# Substitutions in a minibinder against a DUF6985 protein

The target was a DUF6985 domain-containing protein from Gammaproteobacteria. Its site comprised strands and adjoining loops, with exposed hydrophobic residues among many acidic side chains.

Target sequence: MDVADNIIEQLEKVGNDLEGEVIFPVLGNNVLLTLGLSGTGVVEPAHKESINWLHNNIKNLFPIIEKAVFNYYISVLPDYHLGLEEYAEELMPKIHDPEQVWNHVIDPGVFIFPEEEGGETHIEFECTFDVEHGLRVIFKNGKLIKVGLE

Starting 64-residue minibinder: MDEFEELFKELRERAYEATSKEEAEEVLEELIELRKRFGWEWLPVRDRQTIRMLMYKLEEFIEK

Backbone model:
């Protein structure tokens, strides 16, 4: 049984999604995985392909993700410091080593959209400096296409 | 939190059933209000992530 089949068996149907907390290498042992089902209400081959792709590639992709997230963190830091005032140093310190970004960009979840909705894979993180927005890393066709708060 | 769970379940279903821009805009507004009513930072991470996913889907639908 391949990885995707094993993961999908653990998911439960909630509305028009399958979801559950699963293990993804690098991302963690309790990652929320949500598969958006199409109008058919069933898992598509693309869902399985996306799960296997992420599972097999996340280790090699992580340095790219880390650099992209770090660059984004630095780019928005001045704007957030204005709003955070005295909490800025605690919640969003100026960092120099990209790996330090993971102290403030945390708790990843994975959303896989069906092909009729664009077929994207989103890795979304909580941010210590912004509880309303998630920092989202979006992949399509095996390529990183967007990083940003949404 | 039983009240939150019932309201959220209803909104999640309506998000998937929306067939018009007006319906999608209504659900989006109610999701925003749900966050305010129950205090965003008090919600479990899992629920916050799901709400943001639903808002993303609705916003994409509205922009079509």
């Amino acid at each position: 049984m391949d990885v995707a089949d094993n993961i999908i068996e653990q998911l439960e149907k909630v509305g028009n999604d399958l979801e559950g907390e699963v293990i993804f290498p690098v991302l963690g042992n309790n990652v929320l995985l949500t598969l958006g089902l199409s109008g058919t209400g069933v898992v598509e081959p693309a869902h399985k392909e996306s799960i296997n792709w992420l599972h097999n590639n996340i280790k090699n992709l992580f340095p790219i993700i880390e650099k992209a997230v770090f660059n984004y963190y630095i780019s928005v830091l001045p704007d957030y410091h204005l709003g955070l005032e005295e909490y800025a140093e605690e919640l969003m310190p100026k960092i120099h080593d990209p790996e330090q970004v993971w102290n403030h960009v945390i708790d990843p979840g994975v959303f896989i959209f069906p092909e009729e909705e664009g077929g994207e894979t989103h890795i979304e993180f909580e941010c210590t400096f912004d509880v309303e927005h998630g920092l989202r890393v979006i992949f399509k066709n095996g390529k990183l296409i967007k990083v940003g708060l949404e | 939190m039983d009240e939150f769970e019932e309201l959220f379940k209803e909104l999640r279903e309506r998000a998937y059933e929306a067939t018009s821009k007006e319906e999608a805009e209504e659900v989006l507004e109610e999701l925003i209000e749900l966050r305010k009513r129950f205090g965003w930072e008090w919600l479990p991470v899992r629920d916050r992530q799901t709400i943001r996913m639903l808002m993303y889907k609705l916003e994409e639908f509205i922009e079509k």

All structures and binding outcomes were predicted by computer rather than measured, with rankings based on how a model rated each interface.

The binder's third helix made most of the starting contacts, placing basic residues against target glutamates and Met53 against target Phe111 and Phe113. From the first helix, Arg12 formed salt bridges with target Asp17 and Glu19. Each variant was built from and compared with the current lead, initially the starting design. All substitutions were in the binder.

## Arginine 48 to valine and tyrosine 56 to phenylalanine

This pair was predicted to be very harmful. Arg48 had formed a salt bridge with target Glu126, while Tyr56 had hydrogen-bonded to target Glu120 and rested against Phe113, His122 and Arg136. Without the charge and the hydroxyl, the binder could not be placed reliably, and either loss may have been responsible.

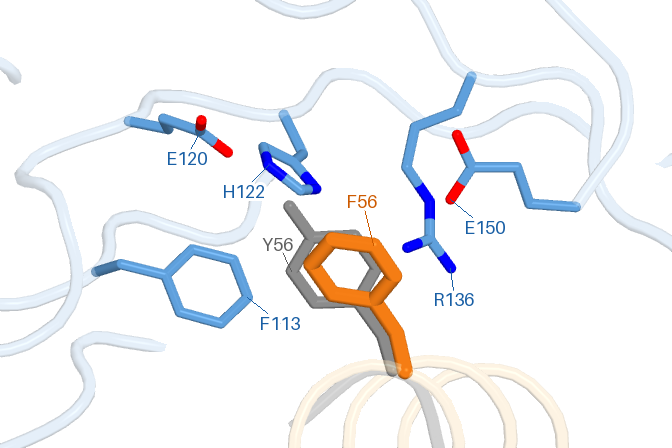
Tyrosine 56 to phenylalanine, overlaid on the lead's pose, with the old side chain gray, the new one orange and target residues including Phe113, Glu120 and His122 blue. In every panel, a dashed line is a polar contact in that particular model; some don't hold up in repeat predictions, and the text doesn't count them.

## Tyrosine 16 to glutamine and lysine 57 to arginine

The variant ranked far lower. Tyr16, in the first helix, had touched target Asn16 and hydrogen-bonded to Asp17, while Lys57 had paired with target Glu117. Arginine preserves the charge and glutamine removes a ring, but the uncertain geometry left the cause unresolved.

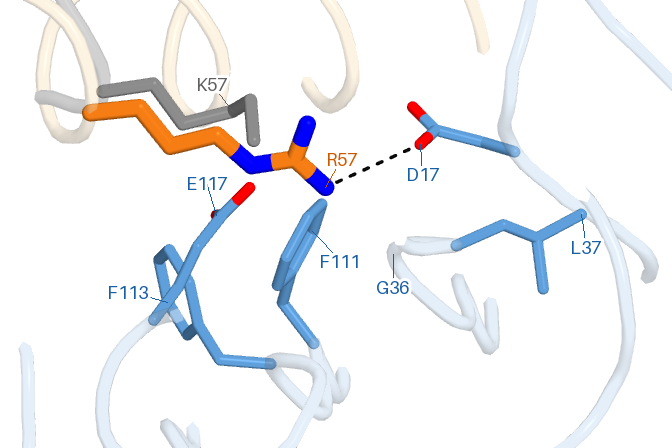
Lysine 57 to arginine near target Asp17, Phe113 and Glu117.

## Arginine 52 to asparagine

This substitution was computed to be highly unfavorable. Arg52 had formed salt bridges with target Glu124 and Glu126 and lain against His133 and Gly134. Short, neutral asparagine probably could not span the carboxylates, and no dependable binding mode emerged.

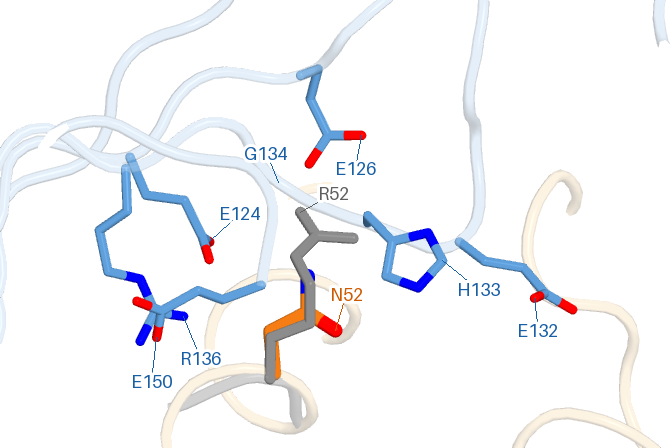
Arginine 52 to asparagine, overlaid near target Glu124, Glu126 and His133.

## Arginine 46 to aspartate and arginine 52 to leucine

Together, these were predicted to destabilize the complex severely. Arg46 had paired with target Glu19 and touched Leu32. Aspartate would bring like charges together, while leucine could not replace the salt bridges of Arg52. Both plausibly contributed to a poorly defined complex.

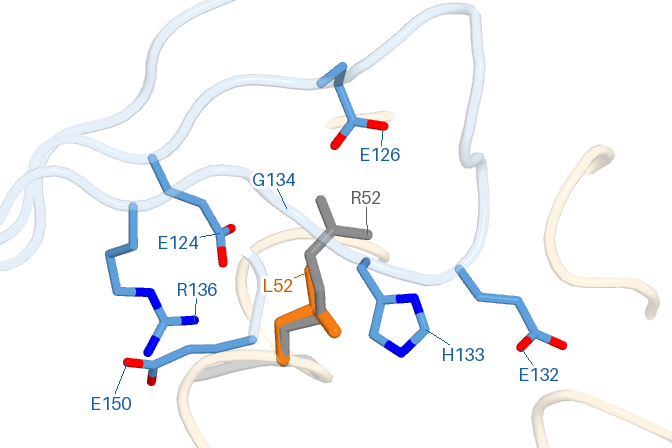
Arginine 52 to leucine, overlaid near target Glu124, Glu126 and Gly134.

## Methionine 53 to tryptophan

Tryptophan ranked far lower than methionine. The flexible Met53 had fitted against target Phe111 and Phe113. A rigid, fused ring system may have been too bulky there, although no trustworthy structure was available to confirm a clash.

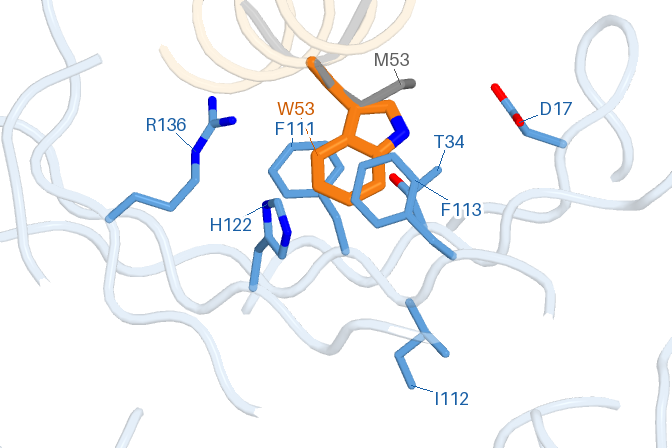
Methionine 53 to tryptophan, overlaid near target Thr34, Phe111 and Phe113.

## Arginine 48 to asparagine and glutamine 49 to phenylalanine

The computed effect was strongly unfavorable. Gln49 had hydrogen-bonded to the backbone of target Asp107, which a phenylalanine side chain cannot do, and asparagine removed the charge facing target Glu126. The binder's position became uncertain, and the two effects could not be separated.

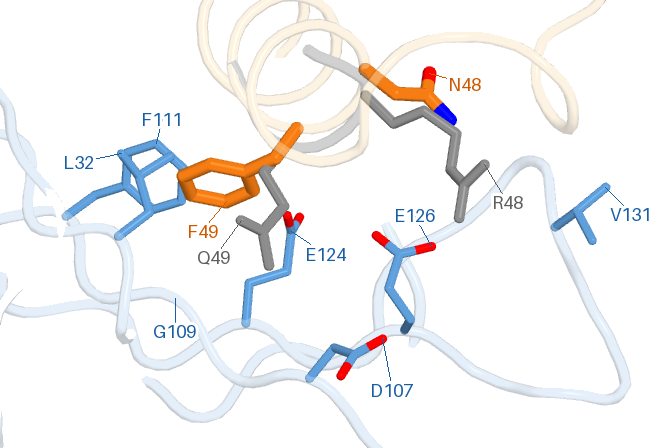
Arginine 48 to asparagine and glutamine 49 to phenylalanine, overlaid near target Asp107, Phe111 and Glu126.

## Arginine 52 to alanine

Alanine was predicted to be very harmful. Its methyl group offered nothing to target Glu124 and Glu126, and the model settled on no clear arrangement. Together with the asparagine result, this suggested that position 52 needed arginine's charge, its reach or both.

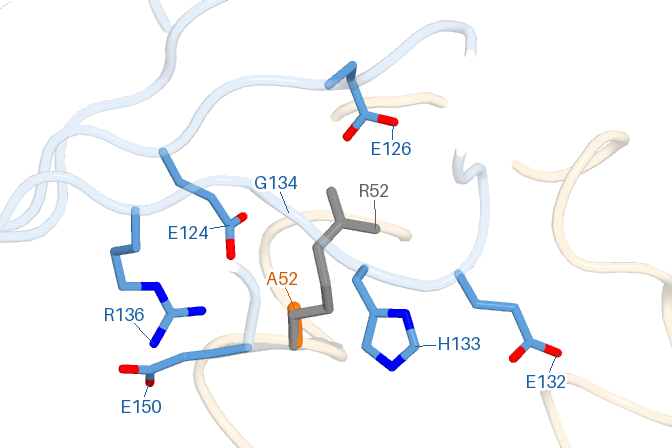
Arginine 52 to alanine, overlaid near target Glu124, Glu126 and His133.

## Methionine 53 to tyrosine

Tyrosine ranked far higher, and this variant became the current lead. Tyr53 kept methionine's contacts with target Phe111 and Phe113, reached Thr34 and hydrogen-bonded to Asp17. Elsewhere, binder Tyr16 met target Gly15, and binder Arg35 met target Glu132. A single ring tipped with a hydroxyl apparently suited this hydrophobic patch and its polar rim better than the larger tryptophan.

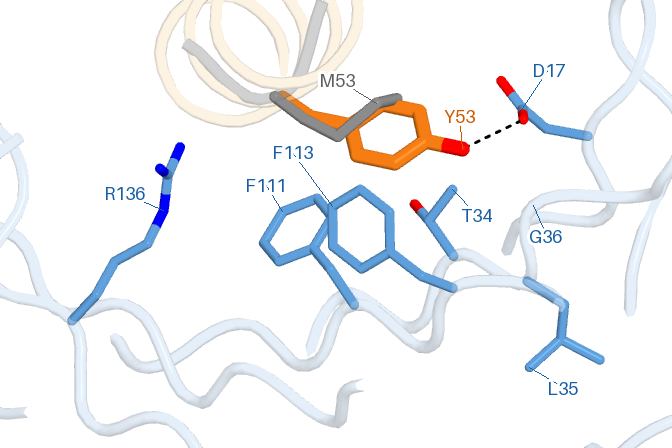
Methionine 53 to tyrosine near target Asp17, Thr34, Phe111 and Phe113.

## Glutamate 41 to leucine and tyrosine 53 to tryptophan

This combination was predicted to destabilize the complex greatly. Glu41, in a binder loop, had only grazed target Val131, whereas Tyr53 had linked target Asp17 to the phenylalanine patch. The modelled placement was unreliable, but tryptophan's earlier result made it the likelier cause.

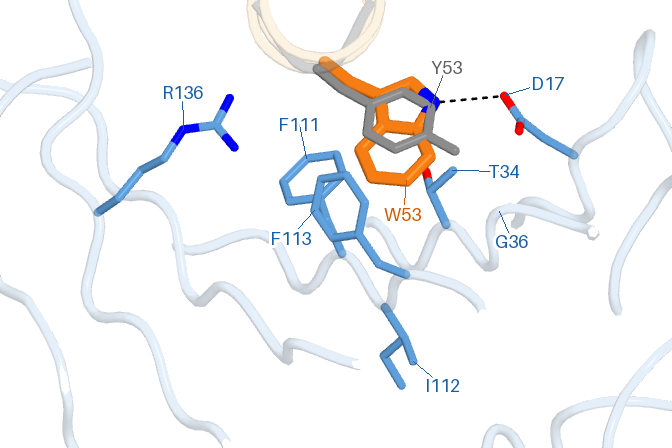
Tyrosine 53 to tryptophan near target Asp17, Phe111 and Phe113.

## Arginine 46 to glutamate and threonine 50 to tyrosine

The pair ranked much lower. Glutamate reversed the charge that had paired with target Glu19, and tyrosine added bulk where Thr50 had lightly brushed target Glu19 and Leu32. Repulsion, crowding or both could explain the lack of a well-defined complex.

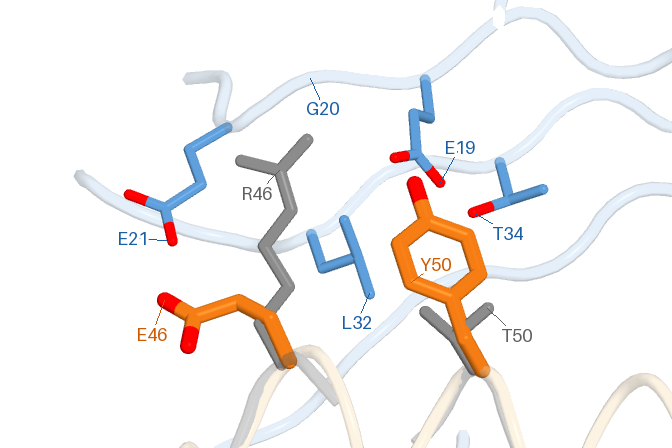
Arginine 46 to glutamate and threonine 50 to tyrosine, overlaid near target Glu19, Glu21 and Leu32.

## Glutamine 49 to glutamate

This change was computed to be highly unfavorable. Gln49 had touched target Leu32 and Phe111 and hydrogen-bonded to the Asp107 backbone. Glutamate has a similar shape but lacks the amide donor and would put negative charge near target Glu124 and Glu126, which probably explains why no convincing fit was found.

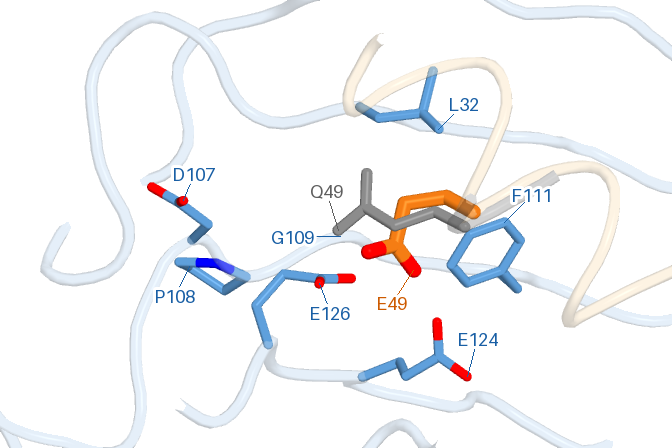
Glutamine 49 to glutamate, overlaid near target Asp107, Glu124 and Glu126.

## Glutamine 49 to aspartate and tyrosine 56 to leucine

These substitutions were predicted to be very harmful. Aspartate again put an acid in acidic surroundings, while leucine removed the ring lying against target Phe113, His122 and Arg136, along with the hydroxyl bonded to Glu120. Either could have left the binding mode unresolved.

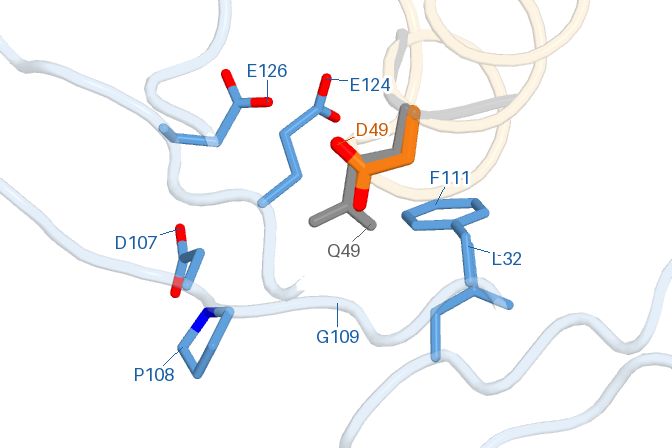
Glutamine 49 to aspartate, overlaid near target Asp107, Phe111 and Glu126.

## Tyrosine 53 to lysine

Lysine ranked far lower. It formed a salt bridge with target Asp17 and still touched Phe111 and Phe113, but the Thr34 contact disappeared, as did the salt bridge between binder Arg52 and target Glu124. Complementary charge apparently could not replace the fit of the tyrosine ring.

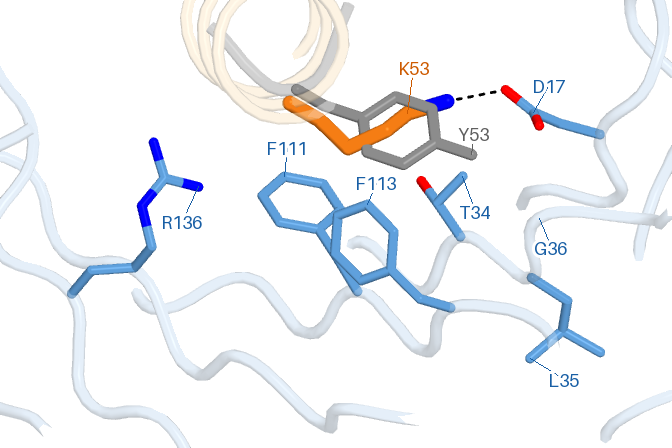
Tyrosine 53 to lysine near target Asp17, Phe111 and Phe113.

## Glutamine 49 to lysine and lysine 57 to arginine

This pair was predicted to stabilize the complex and joined Tyr53 in the current lead. Lys49 retained glutamine's contacts and added a salt bridge with target Glu126, a hydrogen bond to the Glu124 backbone and contact with Gly109. Arg57 still met target Glu117 and Phe113, while also pairing with Asp17 and hydrogen-bonding to the Leu37 backbone.

Lysine's charge plausibly suited a region where acids had fared poorly, and arginine's broad guanidinium group can engage several partners. Neither substitution was tested alone, however, and Arg57 had also appeared in a much lower-ranked variant.

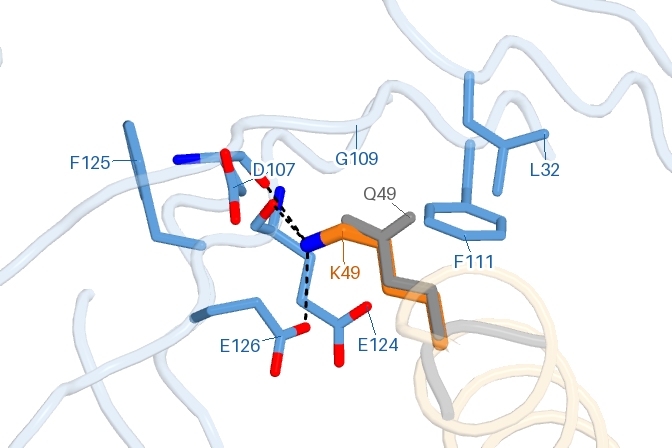
Glutamine 49 to lysine near target Asp107, Phe111, Glu124 and Glu126.

## Tyrosine 56 to aspartate and arginine 57 to tyrosine

The variant was computed to be strongly unfavorable. Aspartate replaced a well-packed ring with negative charge near target Glu120 and Glu150, and tyrosine could not maintain the salt bridges to target Asp17 and Glu117. The structure was too uncertain to distinguish these explanations.

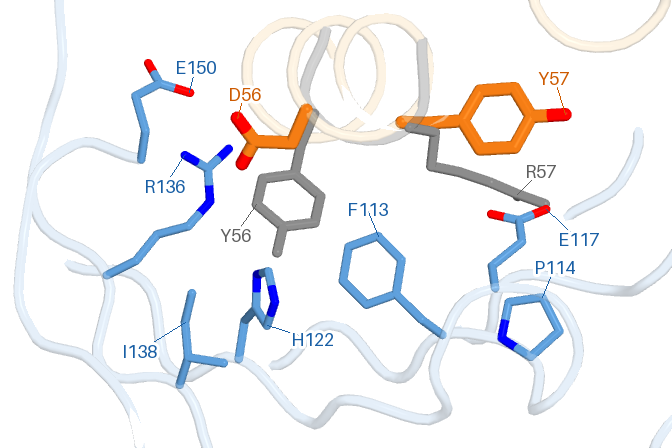
Tyrosine 56 to aspartate and arginine 57 to tyrosine, overlaid near target Phe113, Glu117, His122 and Glu150.

## Tyrosine 16 to serine and tryptophan 40 to phenylalanine

This variant ranked higher and became the current lead. Ser16 touched target Asn16 but gave up tyrosine's contacts with Gly15 and Asp17. In the binder loop, Phe40 stayed against target Glu132 but no longer reached Val131. Binder Arg57 gained contact with target Gly36, while binder Arg46 lost its packing against target Glu19 but kept the salt bridge. These changes, mostly losses, did not explain the improvement, and neither substitution could be credited alone.

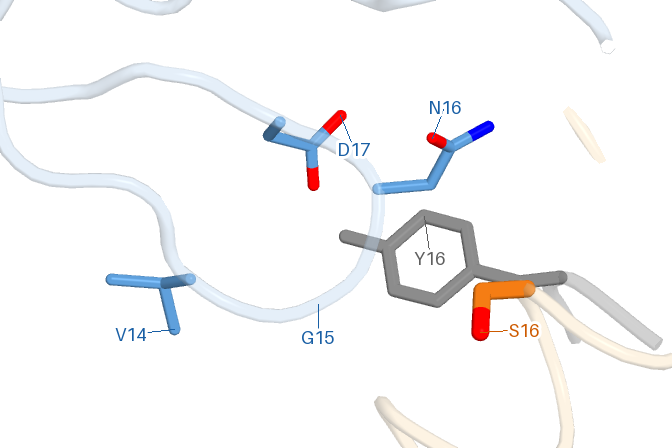
Tyrosine 16 to serine near target Val14, Gly15, Asn16 and Asp17.

## The final design and what the predictions favored

The best design carried Ser16, Phe40, Lys49, Tyr53 and Arg57. It ranked far higher than the starting design, and its interface was predicted with confidence.

Final sequence: MDEFEELFKELRERASEATSKEEAEEVLEELIELRKRFGFEWLPVRDRKTIRYLMYRLEEFIEK

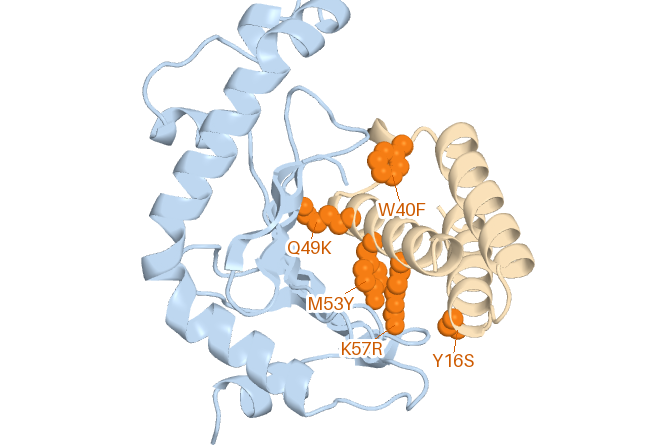
The whole final complex, with the target pale blue, the binder pale orange and side chains that differ from the start as orange spheres.

The predictions favored a third helix that combined long basic side chains with two tyrosines. The clearest evidence, from single substitutions, supported arginine at binder position 52, facing target Glu124 and Glu126, and tyrosine at 53, covering target Phe111 and Phe113 while reaching Asp17.

Paired substitutions gave less direct support for arginine at 46 beside target Glu19, arginine at 48 and lysine at 49 beside target Glu126, tyrosine at 56 beside target His122 and Glu120, and arginine at 57 between target Asp17 and Glu117. Serine at 16 and phenylalanine at 40 were favored together. Binder Arg12 kept its salt bridges but was never varied.

The predictions argued against short neutral residues at 52, tryptophan or lysine at 53, and an acid at 49. Less certainly, they also argued against acids at 46, removing the charge at 48 and replacing Tyr56. Overall, they favored positive charge opposite the target's carboxylates and tyrosine rings over its aromatic patch.